The target was an NADPH-dependent FMN reductase from Algiphilus, or possibly one domain of it. Its site spanned helices, a strand and loops, with leucine and alanine side chains lying among several arginines.

Target sequence: MTQILCIAGSLRSGSYNVRLLEAAQALVAGAGHQPVPMDGDTLRALPLMDQDLEAREGLPDAAKRIKRAFAGADGVLMACPEYNGSITPLLKNVIDWTSRPDDDHPASACFGGKPMALIGASPGGLGGLRGLRHVREILGNLGALVVPAQLAVARAGDAFPGDGSAVLGDERQQQALAAVVDNLLHWVRAARGAA

Starting minibinder, 87 residues: SDELLAVIREVVKQLRLAFDDDDDDDDDDDGSGAVRVFEDDDMVTLKLKKEMKEYLEEYAEFLKEDFGVDVELDDDADNVVLRIRLN

Predicted starting complex, target first:
Amino acid sequence: MTQILCIAGSLRSGSYNVRLLEAAQALVAGAGHQPVPMDGDTLRALPLMDQDLEAREGLPDAAKRIKRAFAGADGVLMACPEYNGSITPLLKNVIDWTSRPDDDHPASACFGGKPMALIGASPGGLGGLRGLRHVREILGNLGALVVPAQLAVARAGDAFPGDGSAVLGDERQQQALAAVVDNLLHWVRAARGAA
Amino acid sequence: SDELLAVIREVVKQLRLAFDDDDDDDDDDDGSGAVRVFEDDDMVTLKLKKEMKEYLEEYAEFLKEDFGVDVELDDDADNVVLRIRLN
């Protein structure tokens, strides 16, 4: 059973990217695999990256939990909100701490060759496309296998059913989301087969 | 240039998702889709239905700002034409 770590770069109430991630998690489960949502309390507990803190105390407990989740996942699905045309502070902070040295889970176990898929949602007309470019570059620099399929959901205020269902409201967008999930799972299988 | 072409392909994908390109089977003719792409060595040309114009303006600005490329948005009878110069 394939385990897919699922992380949203926002924790705010009403986040479109949290809703988009929930729809993608349902698709992972519907494909017969295990979505593993990143625990929100762990994300809230993660201090801002601080090398003086690291030098005094080592990695925070929250960072160790996040690294364990990345290292244990067969693939990662990221819902990437766009702040100011770029990655959110939350998601960048997760990546920054996860990249720090740790005897138990080095950055290579968290990123190196690991299949990752990116999705995003924004009220604007680009759907967060600028931010997705930045996240792809950051993860690529860390050695992650960022899969080619991605989805930027434009005009996100209209993209989700009013009843709170974990789906996109438009069938074409829902099919496109499924294609991203399928692409991620394809590369997870390919990476395991190459071992 | 390879990055630019990859981004243009992503823009085409987003336009097709927004404008029923997969549902153009009611006119399942070659070259009759909602988003038609023409590429040569110097230019990528997108021909789209007229109602797509306001969405194209956002993508044209994105390509100009992020890649510094010449992008022209123009009308062609019943279509809107986006020309992206690759040099």

All structures and binding changes were computational predictions, and none was checked by experiment. Each design was compared with the parent sequence, the best one up to that point.

Against the target, the V11A+Y59L form was predicted to perform better than the starting sequence, and it became the parent. Binder Leu59 packed against target Leu126 as the tyrosine had, while Ala11 grazed that leucine as well as Leu129. Binder Ala18 and Phe19 gained contacts with target Arg155. The smaller side chains may have let the helices settle closer, although neither swap was tested alone.

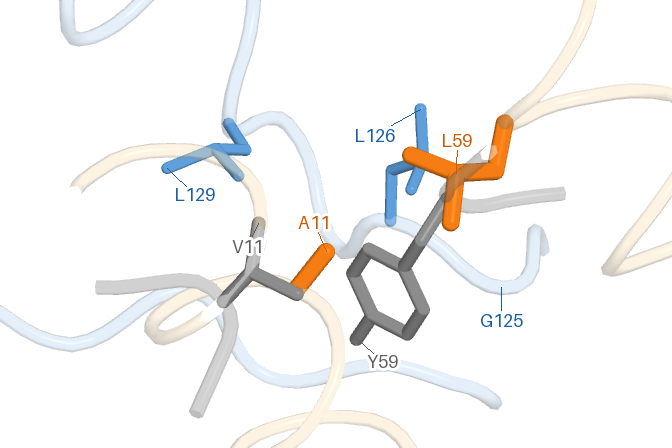
V11A+Y59L, with old side chains in gray, new ones in orange, and target Gly125, Leu126 and Leu129 in blue. Dashes in these pictures mark polar contacts in a single prediction; the text goes by what most predictions agree on, which may be fewer bonds.

The computed outcome of A11G+L17K for target engagement was a loss. Binder Leu17 had rested on target Arg172, whereas the lysine only brushed Leu151. Gly11 kept the alanine's light contacts. Charge repulsion near the arginine or a first helix loosened by glycine could have been responsible.

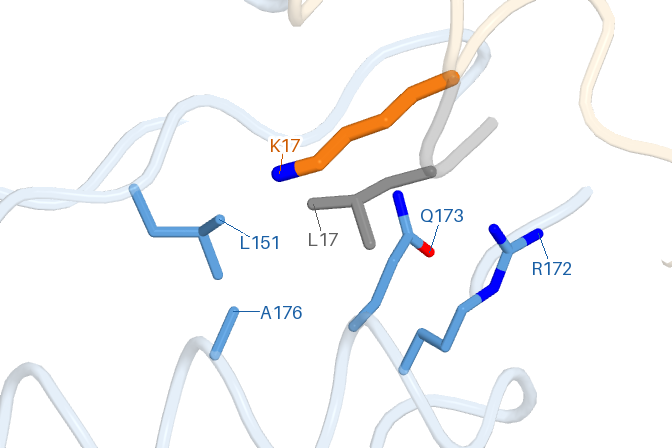
L17K beside target Leu151, Arg172, Gln173 and Ala176.

The binder bearing F67W was expected to stick less well than the parent sequence. Its Phe67 had lain against target Arg133, which the tryptophan scarcely reached, suggesting that the larger ring fitted poorly there.

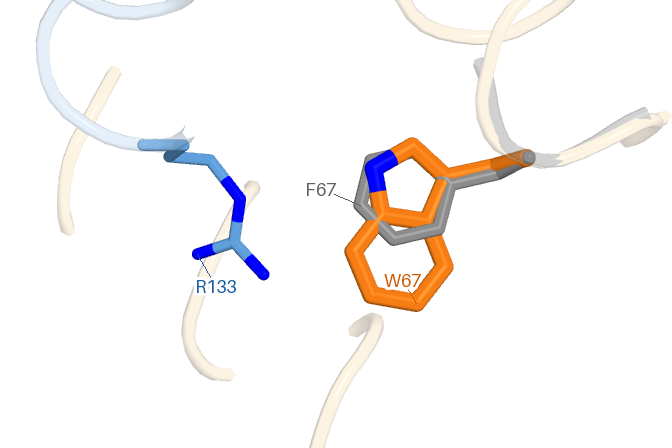
F67W beside target Arg133.

Following L15H, the modelled complex was about equally stable, and the parent was retained. Histidine gave up the leucine's packing against target Gly125. New hydrogen bonds, from binder Gln14 to target Ala152 and binder Asp66 to target His134, may have compensated.

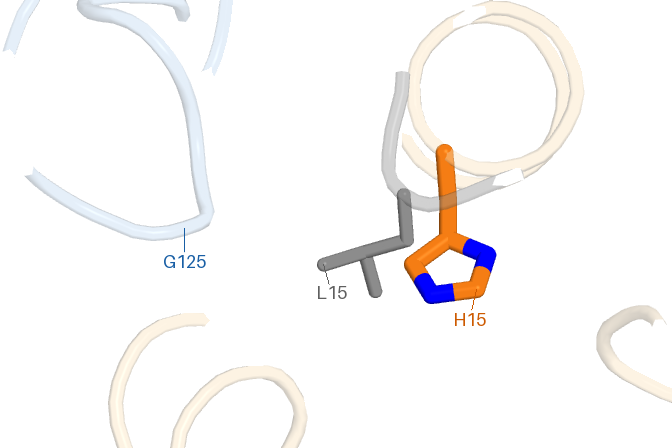
L15H beside target Gly125.

The Y55M form outperformed the parent sequence in prediction and replaced it. Methionine, in the second helix, kept the tyrosine's contacts with target Gly125 and Arg155 but not Gly124. Binder Leu15 now met target Leu126, and binder Gln14 hydrogen-bonded to the backbone of target Ala152. A flexible side chain may have suited this glycine-rich loop better than a rigid ring.

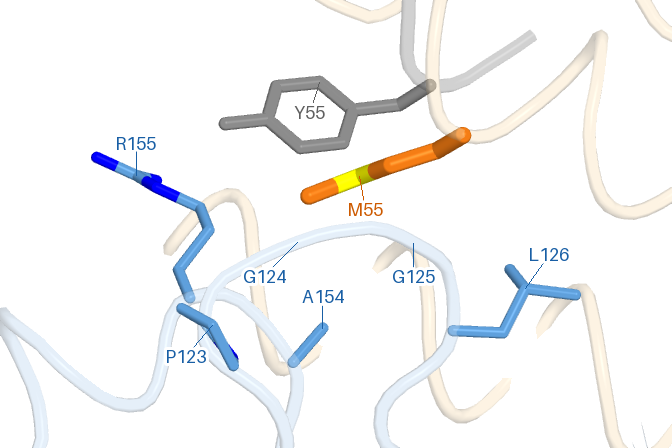
Y55M with the target's Pro123–Leu126 stretch, Ala154 and Arg155.

For E3K+D20E+E61N, the predicted result was essentially no change, and the swaps were dropped. Binder position 3 lost its salt bridge to target Arg133, while Glu20 made a backbone hydrogen bond to target Arg172 and Asn61 lightly touched target Arg130. The bridge was apparently dispensable, or its loss was offset.

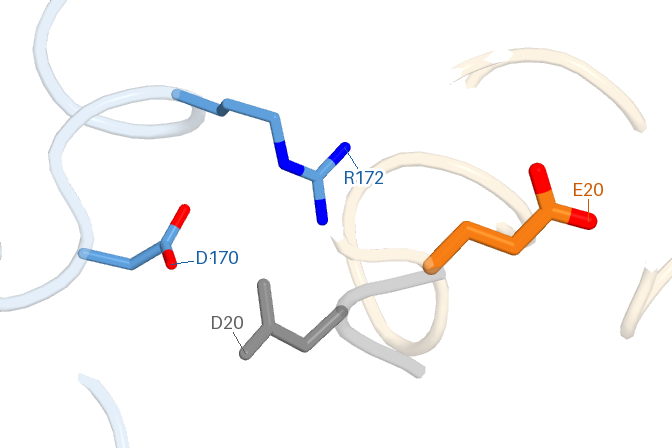
D20E near target Asp170 and Arg172.

The design carrying M55D+F62Q was predicted to bind far worse than the parent sequence. Binder Met55 had packed against target Gly125 and Arg155, and Phe62 against target Leu129, Arg130 and Arg133. The variant could not be placed reliably, so its contacts were unknown, but polar replacements plausibly removed needed hydrophobic surface.

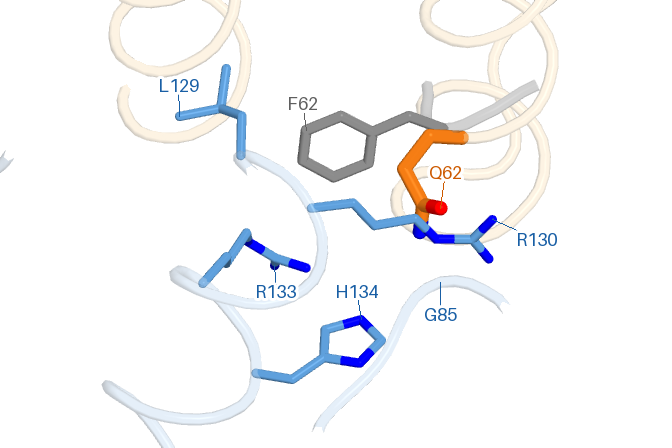
F62Q overlaid on the parent's pose, near target Leu129, Arg130, Arg133 and His134.

After D20K+M55Y+E65D, the computed complex was less stable. Binder Lys20 paired with target Asp170, and Asp65 preserved the salt bridge to target Arg130. However, the contacts that binder Gln14 and Leu15 had gained with methionine disappeared. Given the earlier single swap, the returning tyrosine was the likeliest cause.

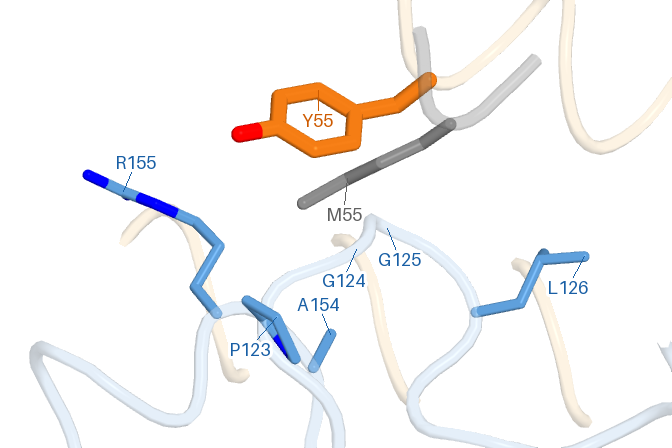
M55Y with target Gly124, Gly125, Leu126 and Arg155.

Against the target, the L17T form was predicted to fare far worse than the parent sequence. Threonine leaned on target Gln173 instead of Arg172, and binder Ala18 lost its backbone hydrogen bond to target Arg155. Leucine's longer nonpolar chain probably covered the arginine's aliphatic stem better, and β-branched threonine is also less suited to a helix.

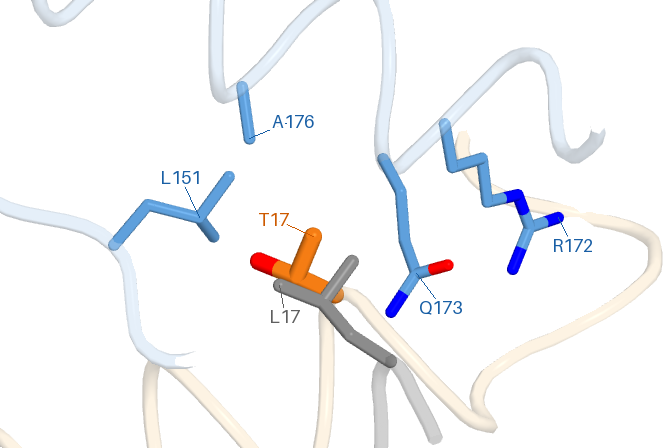
L17T among target Leu151, Arg172, Gln173 and Ala176.

The modelled effect of E3Y+E54K on engagement was a large loss. Binder Glu3 had paired with target Arg133, Glu54 had made no lasting contact, and the variant had no trustworthy bound arrangement. Because the bridge had been lost harmlessly before, contacts did not explain this result, although reduced negative charge may have mattered.

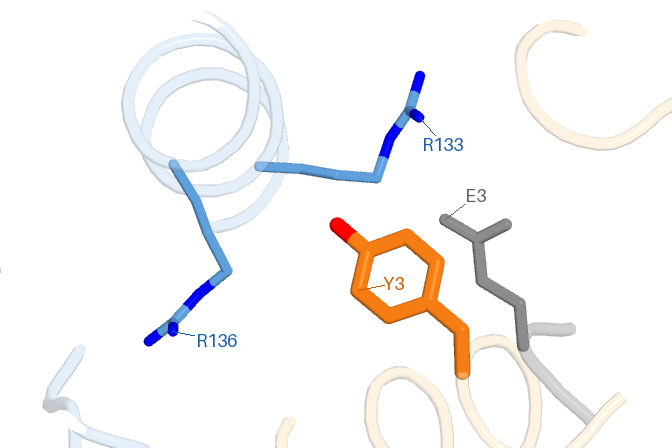
E3Y near target Arg133 and Arg136.

With L17Q+E58N, the binder was expected to hold the target far more weakly than the parent did. Its Leu17 had packed against target Arg172, and its Glu58 against target Gly125, close to the like-charged Glu82. No dependable pose emerged. Losing the leucine fitted the earlier setbacks at position 17, but its share was not isolated.

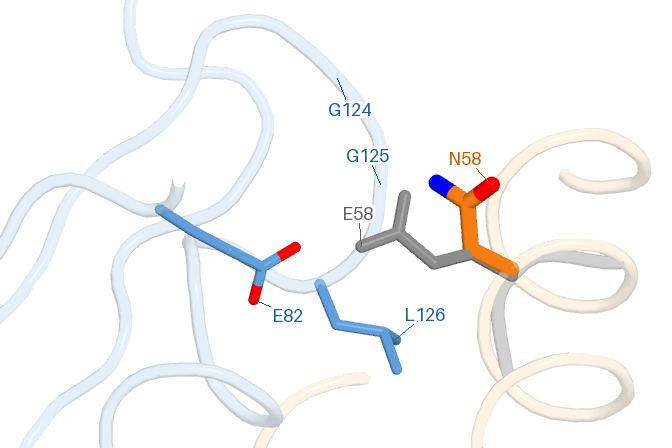
E58N overlaid on the parent's pose, near target Glu82, Gly124, Gly125 and Leu126.

Following Q14T+D22E+A77D, the predicted complex was more stable, and all three swaps were kept. Binder Thr14 still packed against target Ala152, trading glutamine's hydrogen bond there and its Leu151 contact for packing against Leu126. Binder Lys13 and Leu17 gained hydrogen bonds to target Gln150 and Gln173, respectively. Neither new loop residue, Glu22 or Asp77, held a steady contact, which suggested threonine as the cause without proving it.

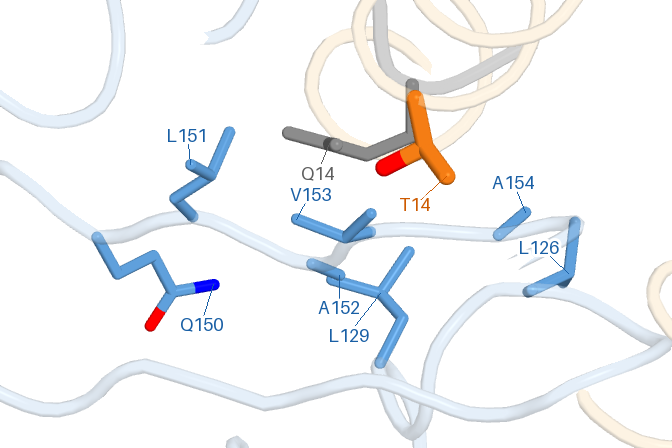
Q14T with target Leu126, Leu129 and the Gln150–Ala154 stretch.

The F62W form was computed to perform better than the parent sequence and succeeded it. Tryptophan kept the phenylalanine's contacts with target Leu129, Arg130 and Arg133 and also reached Leu126. The broader ring apparently outweighed the contacts that binder Asp66 and Phe67 lost with Arg133.

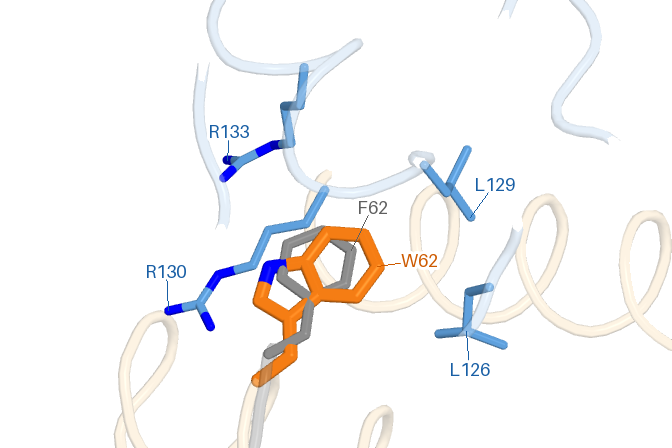
F62W among target Leu126, Leu129, Arg130 and Arg133.

The predicted consequence of E3K+E65R+F67Y was a large loss of engagement. The binder's salt bridges from Glu3 to target Arg133 and from Glu65 to target Arg130 both vanished, and Arg65 set a positive charge beside Arg130. Tyr67, like the phenylalanine, only skimmed target Arg133. Unfavorable electrostatics seemed the probable explanation.

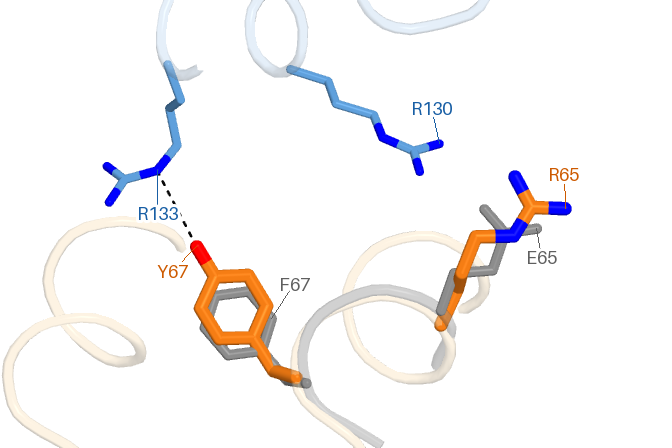
E65R+F67Y beside target Arg130 and Arg133.

The binder bearing F19L+W62F was modelled to stick about as well as the parent sequence and was not adopted. Its Leu19 kept the contact with target Arg155, while Phe62 no longer reached target Leu126. New packing of binder Met52 against target Arg155, and Met55 against target Gly125, may have made up for the smaller ring.

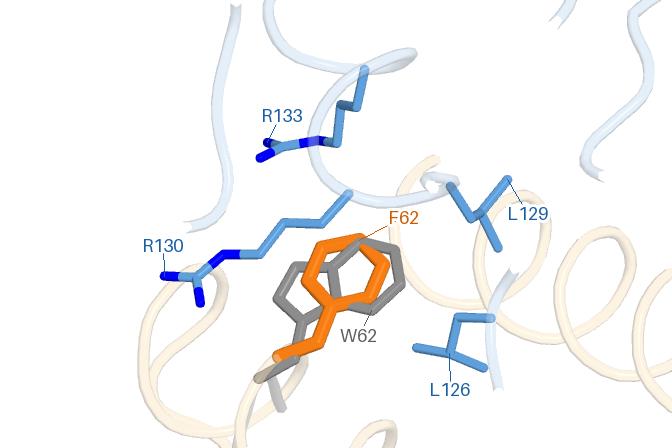
W62F among target Leu126, Leu129, Arg130 and Arg133.

The best design overall carried V11A+Q14T+D22E+Y55M+Y59L+F62W+A77D and was predicted to bind far better than the starting sequence.

Final sequence: SDELLAVIREAVKTLRLAFDDEDDDDDDDDGSGAVRVFEDDDMVTLKLKKEMKEMLEELAEWLKEDFGVDVELDDDDDNVVLRIRLN

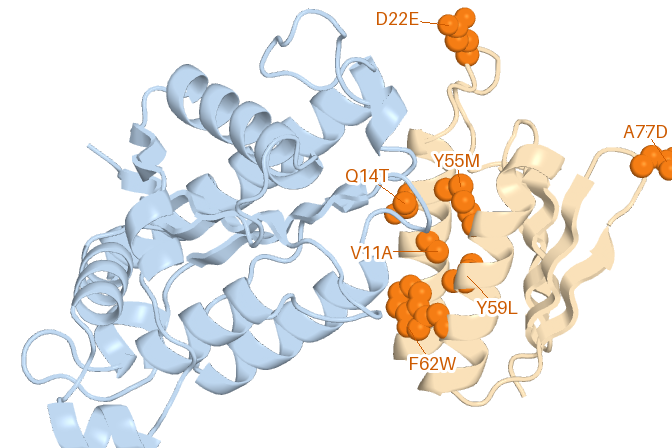
The final complex, with the target in pale blue, the binder in pale orange and side chains that differ from the start as orange spheres.

The predictions favored a binder that surrounded target Leu126 with largely nonpolar surface, supplied by Thr14, Leu15, Leu59 and an aromatic residue at position 62. In single swaps, tryptophan surpassed phenylalanine there, and methionine surpassed tyrosine at position 55, which joined binder Ala18 and Phe19 against target Arg155. Leucine was preferred at position 17, beside target Arg172 and Gln173. Acidic binder residues at positions 3, 65 and 66 complemented target Arg133 and Arg130, although Glu3 was not always required. The predictions disfavored tryptophan at 67, polar replacements at 17 and, on the evidence of combined swaps, polar residues at both 55 and 62 or added positive charge facing both Arg130 and Arg133.